The target was [ribosomal protein bS18]-alanine N-acetyltransferase from a Cloacimonadota bacterium.

Target sequence: MLTFRGIRKGDIERIVELEALCFEDPWPAEAFEIPDYQFSYVALEGDLIIGYIINIVALDEASIASIGIHPDFQRRGYASKLLRHTLRMFKEVGICKVFLDVRPSNRAARNLYLKHGFRYLGVRKGYYQSPPEDALVMAKIEGNNEIL

Starting minibinder sequence: SKIRAVIDFLRRIALRLAKRNGIDIDIDEDDDDPEEAFDELKDVVKLFPPLRPYLKLLEKLIEAQ

The predicted pose of the binder on its target:
Amino acid sequence: MLTFRGIRKGDIERIVELEALCFEDPWPAEAFEIPDYQFSYVALEGDLIIGYIINIVALDEASIASIGIHPDFQRRGYASKLLRHTLRMFKEVGICKVFLDVRPSNRAARNLYLKHGFRYLGVRKGYYQSPPEDALVMAKIEGNNEIL
Amino acid sequence: SKIRAVIDFLRRIALRLAKRNGIDIDIDEDDDDPEEAFDELKDVVKLFPPLRPYLKLLEKLIEAQ
């Protein structure tokens, strides 16, 4: 049974492990010591952490820094469920501008984000290194019509 | 790579906060040097204390390279 909860400090070692399983260019372990885990989540199968999403948040904006599902649990809709949970929590607290970076070659992730209402915004040249690749910047911007 | 995303996040938030408060800040969005961006953001974040923990994250990311 898939469940979600907020990240606890004790989860970080497992999250670092999952990041290394999911990506050829993982975040360094120090990067997971973010200032605030309030809006970052783990996905669990029973008591086992099998997925995570790390977000950084200020004002009404978030940046999805990393999202990953253990390879053995992929292609079961778990990334979509984790992302949907995250976006619902964001909406409840007024976070209405969500940004991320994705490899152009990662078609599954691009399609996942498009399905959840993200649209292409721009390109970061030379963003990824192993292998070298630009990043596509995607954003989901919703109905907080903050007056300038 | 993650460093540039954190830099971009901080620059974007700082510019929005400055605009809301009528403050003119000097940010070079074209500068990709992480250490120069850190020094720039260090001065800017003094104006917006809630951003200080993200500056500390950026510092850790730079040191881990």
């Amino acid at each position: 049974m898939l469940t979600f909860r907020g990240i606890r400090k004790g989860d970080i070692e497992r999250i670092v492990e999952l990041e290394a399983l999911c990506f050829e260019d993982p975040w360094p372990a120090e990067a997971f010591e973010i200032p605030d885990y309030q809006f970052s989540y783990v996905a669990l199968e029973g008591d086992l952490i099998i997925g995570y999403i790390i977000n950084i948040v200020a004002l009404d904006e978030a940046s999805i820094a990393s999202i990953g599902i253990h390879p053995d649990f992929q292609r079961r809709g778990y990334a979509s469920k984790l992302l949907r949970h995250t976006l619902r929590m964001f909406k409840e607290v007024g976070i209405c501008k969500v940004f991320l970076d994705v490899r152009p070659s990662n078609r599954a992730a691009r399609n996942l984000y498009l399905k959840h209402g993200f649209r292409y915004l721009g390109v970061r040249k030379g963003y990824y290194q192993s292998p070298p690749e630009d990043a596509l910047v995607m954003a989901k911007i919703e109905g907080n019509n903050e007056i300038l | 790579s993650k460093i540039r995303a954190v830099i971009d996040f901080l620059r974007r938030i700082a510019l929005r906060l400055a605009k809301r408060n009528g403050i003119d800040i000097d940010i070079d969005e074209d500068d990709d040097d992480p250490e120069e961006a850190f020094d720039e953001l260090k001065d800017v974040v003094k104006l917006f204390p809630p951003l200080r923990p993200y500056l500390k994250l950026l510092e850790k990311l730079i040191e881990a390279q």

All structures here were modeled, so every effect on binding is a prediction rather than a measurement.

Round 1 made the change K2E in the binder's opening loop, where Lys2 lay against the target's Trp27. The result was a large predicted loss, and the variant could not be placed reliably on the target. The charge reversal may have been unfavorable near the target's Glu19.

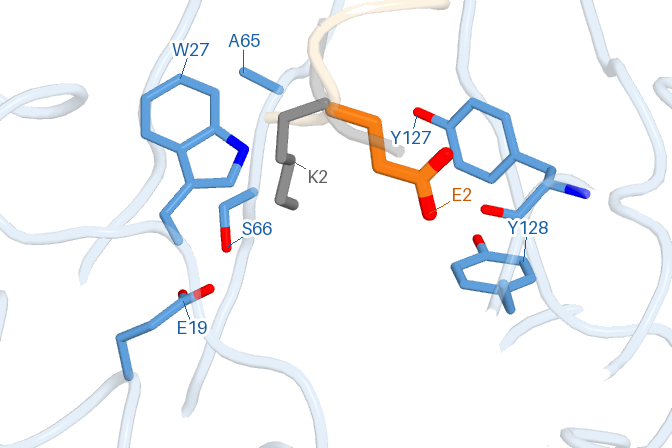
K2E overlaid on the earlier pose, with the old side chain in gray, the new one in orange, and target residues including Glu19 and Trp27 in blue. In every panel, a dashed line is a polar contact in that particular model; the text goes by what most predictions agree on, which may be fewer bonds.

Round 2 tried R4W+R16E+D26V. In binder helix 1, Arg4 hydrogen-bonded to the backbone of target Lys125, while Arg16 touched target Leu59 and formed salt bridges with Asp60, Glu61 and Glu146. The binder's loop residue Asp26 had no consistent partner. This combination scored far below the starting design and yielded no dependable binding mode. Placing glutamate beside an acidic patch might have contributed, but the changes could not be judged separately.

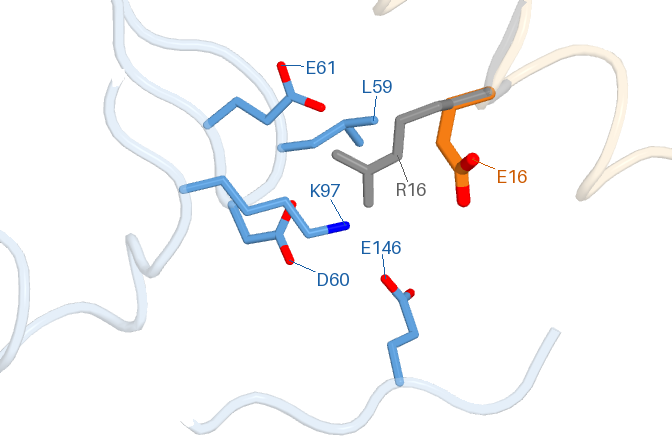
R16E overlaid on the earlier pose, with target Leu59, Asp60, Glu61, Lys97 and Glu146.

In round 3, A5M+F9Y+K60M altered both contacting helices. In helix 1, Ala5 touched target Tyr127 and Phe9 covered the target strand residues Ile56, Val57 and Ala58; in helix 3, Lys60 paired with target Glu33. The changes were predicted to destabilize the complex greatly. No trustworthy arrangement emerged, though one possible cost was burying a tyrosine hydroxyl against a nonpolar surface.

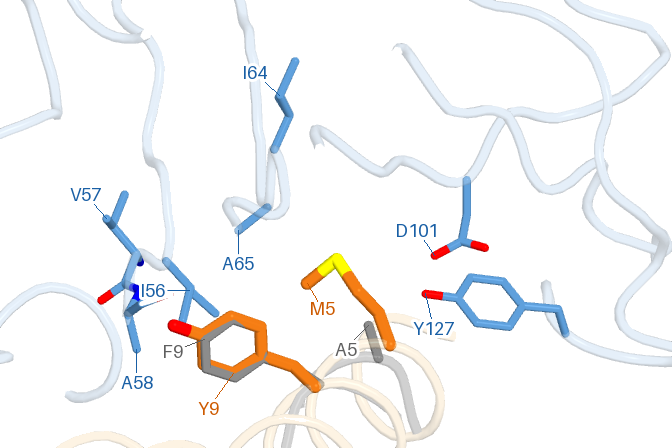
F9Y and A5M with target Ile56, Val57, Ala58 and Tyr127.

Round 4 introduced L61W in helix 3, where Leu61 rested on Ala31 of a target helix. A large predicted loss followed, leaving the binder's position uncertain. The indole ring was probably too bulky for the space that leucine occupied.

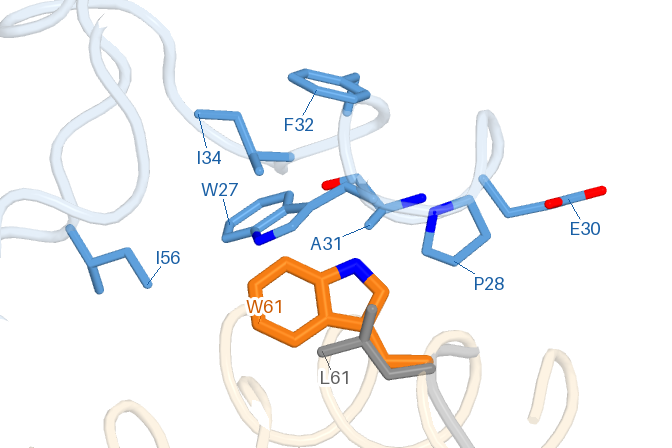
L61W beside target Trp27, Pro28, Ala31 and Ile34.

Round 5 tested L47K in helix 2, at a leucine with no lasting contact with the target. The variant scored about level with the starting design and was not kept. Lys47 found no steady partner either, which likely explained why the added charge mattered so little.

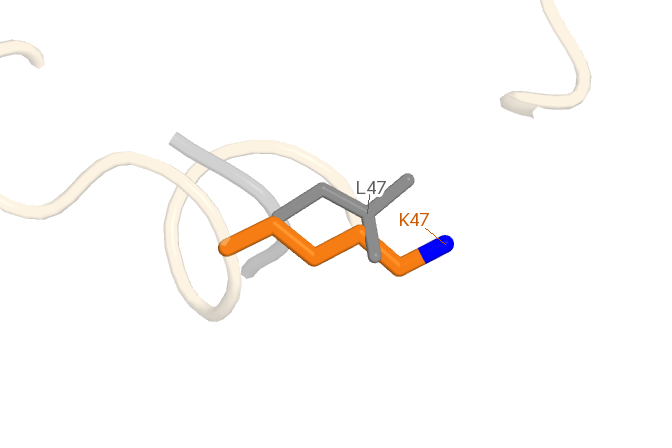
L47K, with no target residue near enough to be shown.

The change in round 6 was L57E, at a helix 3 leucine nestled against target Ala31 and Ile34. It was expected to reduce affinity sharply, and no reliable complex was modeled. A carboxylate is costly to remove from water, and this hydrophobic patch presumably offered nothing in return.

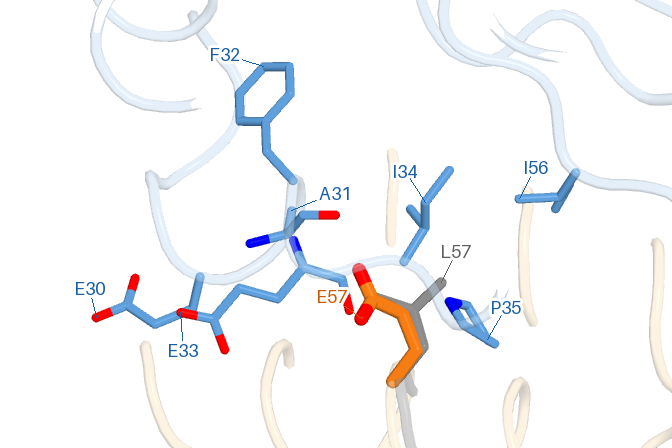
L57E overlaid on the earlier pose, near target Ala31, Ile34 and Pro35.

Round 7 combined K2G+Y54F+K60V. Binder Lys2 had leaned on target Trp27, and Lys60 had formed a salt bridge with target Glu33. Binder Tyr54 had touched target Pro35, Ile56 and Val57, hydrogen-bonding to the Val57 backbone. The set brought a predicted gain and became the running best.

Gly2 only grazed target Trp27 and Tyr127, Phe54 stayed against target Pro35 and Ile56, and Val60 settled onto Glu30, Ala31 and Ile34 of the target helix. Nearby, binder Lys56 reached target Ile34, while Leu57 exchanged that partner for Trp27. The binder also gave up the Arg4 hydrogen bond and the packing of Ala5 against target Tyr127. Better nonpolar packing along helix 3 may have outweighed the lost polar interactions, although no single change could be credited.

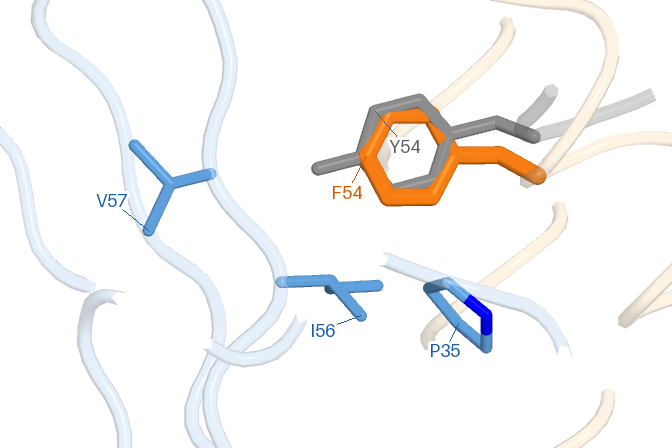
Y54F with target Pro35, Ile56 and Val57.

Round 8 applied R4W alone, at an arginine that now lay against target Arg124 and Tyr127. The variant scored above the running best and replaced it. Trp4 kept the same partners, so the likely benefit was a broad, neutral ring that could pack against both without repelling Arg124. The predicted gain came even though binder Arg11 now sat near that same positive charge.

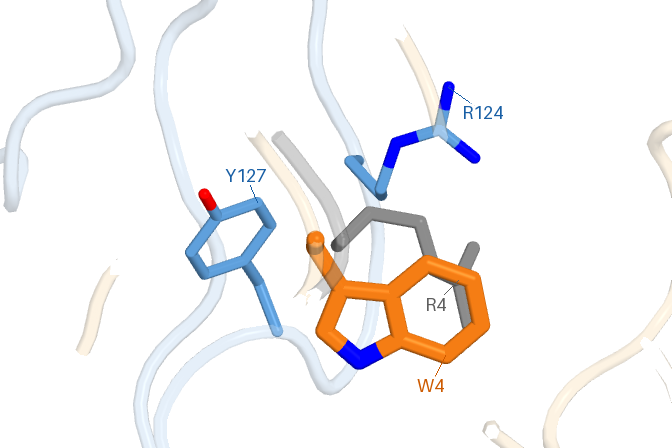
R4W with target Arg124 and Tyr127.

Round 9 made F9V+L17M+L61F. Binder Phe9 covered target Ile56, Val57, Ala58 and Ser63, Leu17 touched target Leu59, and Leu61 now met target Trp27. The predicted loss was large, with no well-defined placement of the binder. All the replacements were hydrophobic, which suggested that size and shape mattered too: valine, for example, could hardly span the surface under a phenyl ring.

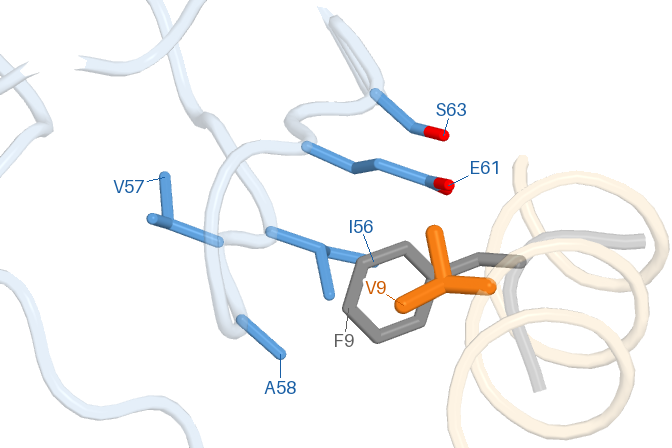
F9V with target Ile56, Val57, Ala58 and Ser63.

Round 10 changed helix 1 with D8T+F9A+R16M. Asp8 formed a salt bridge with target Arg124, though it was also close to the like-charged Asp101. Phe9 lay across the target strand, and Arg16 touched target Leu59 while pairing with Asp60 and Glu61. Together the changes were expected to reduce affinity greatly.

Thr8 rested against target Arg124 and Tyr127, and Met16 against Ala58, Leu59 and Glu61, but Ala9 reached only Ile56. Binder Arg12 lost its salt bridge to target Glu61, and Ile13 parted from Leu59 and Glu61. New contacts, including a salt bridge from binder Arg20 to target Asp60, did not compensate. Removing the central ring plausibly loosened the packing around it, though the lost charge pairs could also have mattered.

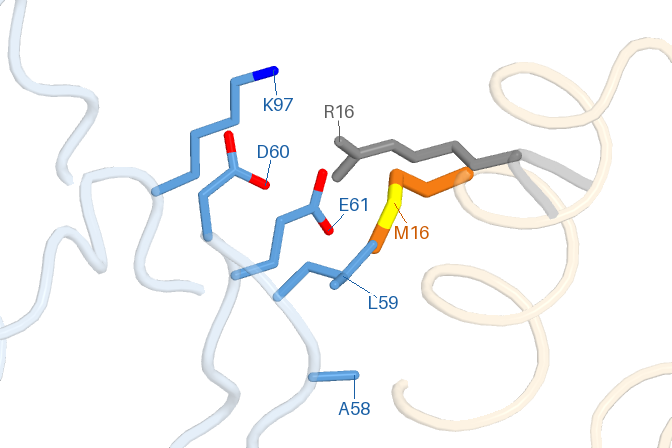
R16M with target Ala58, Leu59, Asp60, Glu61 and Lys97.

In round 11, D8K+R12V+R16W replaced charged residues along helix 1. Asp8 paired with target Arg124, and Arg16 with target Asp60 and Glu61. Arg12 formed a salt bridge with target Glu61, hydrogen-bonded to Ser63 and lay on Phe99. The variant scored far below the running best, and its binding mode was unresolved. Disrupted charge pairing was a likely cause, since the salt bridges were removed and Lys8 would have faced an arginine.

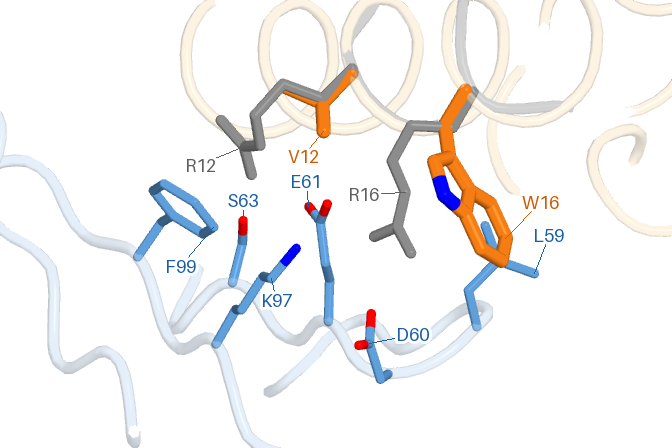
R16W and R12V overlaid on the earlier pose, with target Asp60, Glu61, Ser63 and Phe99.

Round 12 tested F9R by itself, replacing the ring that covered target Ile56, Val57, Ala58 and Ser63. This was predicted to destabilize the complex severely, and no convincing fit was found. A buried charge probably suited this largely nonpolar site poorly. The result also made the removal of Phe9 a stronger suspect in rounds 3, 9 and 10.

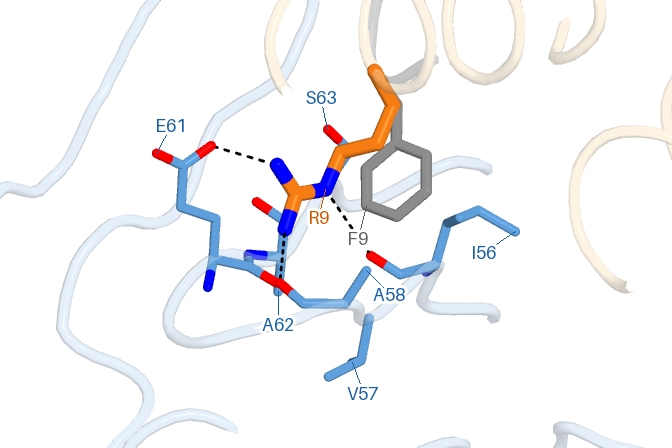
F9R with target Ile56, Val57, Ala58, Glu61 and Ser63.

Round 13 brought R11M+F54S+L57A. Binder Arg11 sat near target Arg124, Phe54 touched target Pro35 and Ile56, and Leu57 contacted target Trp27, Ala31 and Pro35. The outcome was a large predicted loss, without a dependable model of the interface. Shrinking both helix 3 side chains probably removed more packing than any relief of repulsion at position 11 could repay.

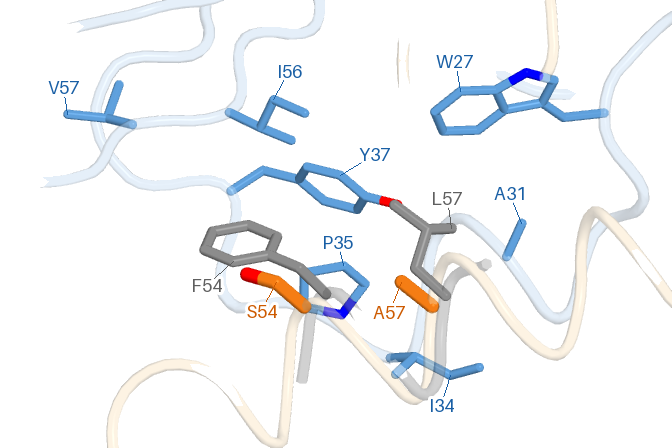
L57A and F54S overlaid on the earlier pose, with target Trp27, Ala31, Pro35 and Ile56.

Round 14 tried S1L+R16P+L57F. Binder Ser1 made backbone hydrogen bonds with target Asp25 and Trp27, Arg16 engaged target Leu59, Asp60 and Glu61, and Leu57 sat among target Trp27, Ala31 and Pro35. Affinity was expected to fall steeply, and the binder's placement became unreliable. Proline, which lacks a backbone amide hydrogen, may have disrupted helix 1, or Phe57 may have crowded its site.

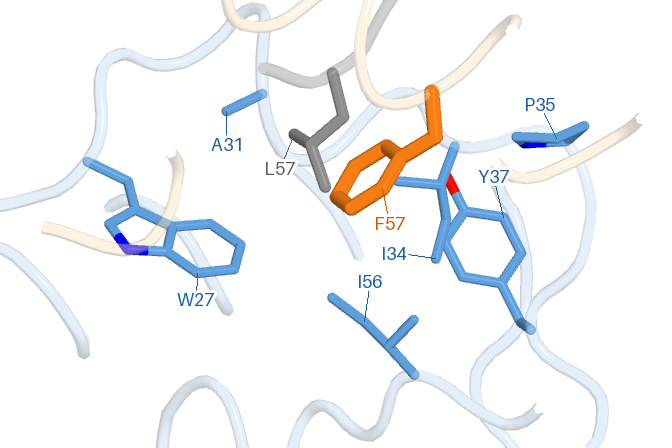
L57F with target Trp27, Ala31, Ile34 and Pro35.

Round 15 made the single change F54V, at the ring lying against target Pro35 and Ile56. It scored below the running best. Val54 only brushed Ile56, and both it and binder Leu57 were out of contact with Pro35. The site apparently needed the reach of a larger side chain, and valine's weaker preference for helices may have added to the cost.

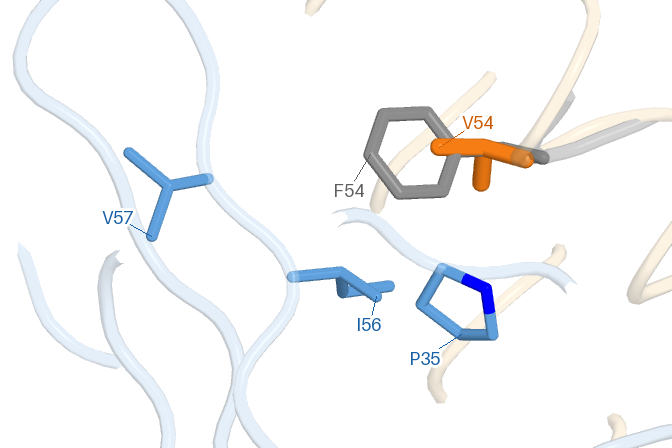
F54V with target Pro35, Ile56 and Val57.

Round 16 combined G2V+W4N+L61I. Binder Gly2 lightly contacted target Trp27, Ala65 and Tyr127, Trp4 lay on target Arg124 and Tyr127, and Leu61 met target Trp27. A large predicted loss resulted, and the new contacts could not be established. Giving up the ring favored in round 8 was one plausible cause, and poorly fitting branched side chains at positions 2 and 61 were another.

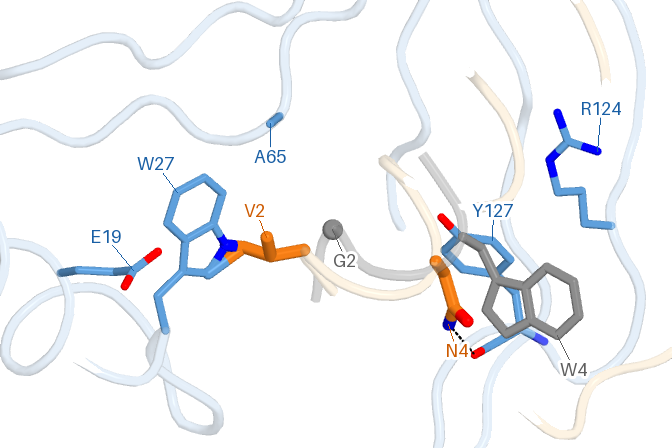
W4N and G2V with target Trp27, Ala65, Arg124 and Tyr127.

Round 17 introduced A5L+R16E+K56E. Binder Ala5 made a backbone hydrogen bond with target Tyr127, and Lys56 touched target Ile34. Arg16 rested on target Leu59 and paired with Asp60 and Glu61, close to the positive Lys97. The changes were predicted to stabilize the complex, and all were carried forward.

Leu5 reached target Ile56, Ser63, Ala65 and Asp101, while Glu16 and Glu56 retained the contacts with target Leu59 and Ile34, respectively. Binder Gly2 now made the backbone hydrogen bond to Tyr127, Arg12 packed against target Glu61, and Asp8 was no longer near target Asp101, although Phe9 lost touch with Ser63. Leucine probably filled space that alanine had left empty, but its effect was not isolated. Both R4W and R16E had now appeared in predicted gains, so the loss in round 2 may have reflected D26V or the different surrounding sequence.

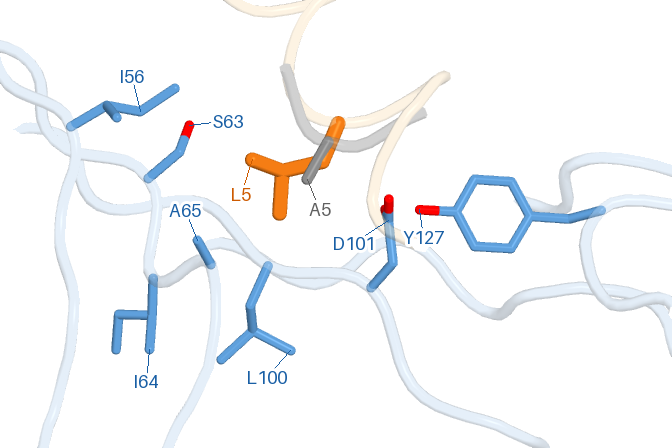
A5L with target Ile56, Ser63, Ala65, Asp101 and Tyr127.

Round 18 tested E59R, at a helix 3 glutamate with no persistent target contact. Predicted affinity was essentially unchanged, and the running best stood. Arg59 also lacked a steady partner, which probably made the charge reversal inconsequential.

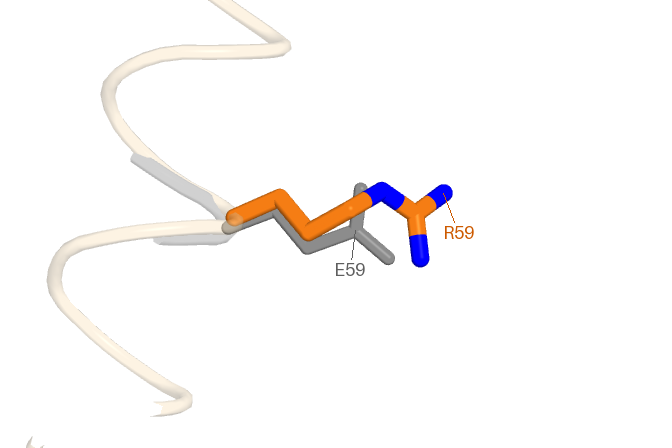
E59R, with no target residue close enough to appear.

The best design overall came from round 17 and carried K2G+R4W+A5L+R16E+Y54F+K56E+K60V. It scored far above the starting design, and its interface was modeled with confidence.

Final sequence: SGIWLVIDFLRRIALELAKRNGIDIDIDEDDDDPEEAFDELKDVVKLFPPLRPFLELLEVLIEAQ

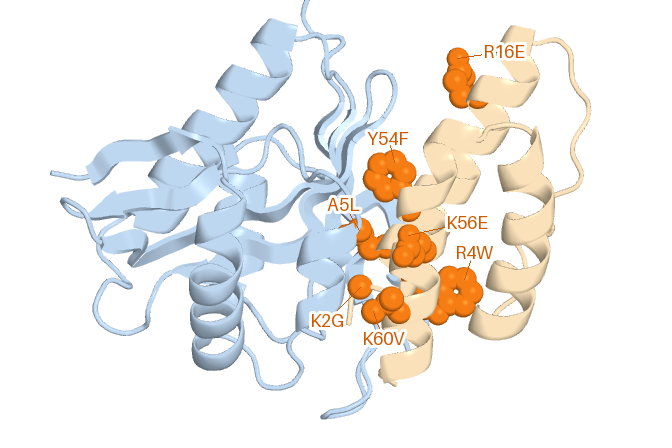
The whole final complex, with the target in pale blue, the binder in pale orange, and side chains that differ from the start as orange spheres.

For this target, the predictions favored well-fitted hydrophobic side chains on two binder helices. Helix 1 was best served by Phe9 over target Ile56, Val57 and Ala58, and by Trp4 against target Arg124 and Tyr127. Leu5, Ile13 and Leu17 extended that surface, bordered by an acidic residue at position 8 for target Arg124 and a basic one at position 12 for target Glu61. On helix 3, the predictions favored an aromatic ring at position 54 and leucines at 57 and 61, together covering target Trp27, Ala31, Pro35 and Ile56. Support for binder Gly2, Leu5 and Val60 came only from combined changes, and the salt bridges at position 16 were dispensable in the final sequence.

The predictions argued against replacing Phe9, putting glutamate at position 2 or 57, cutting position 54 down to a small side chain, or enlarging position 61 to tryptophan. Changing the charge at positions 47 and 59, which made no steady contact with the target, had little predicted effect.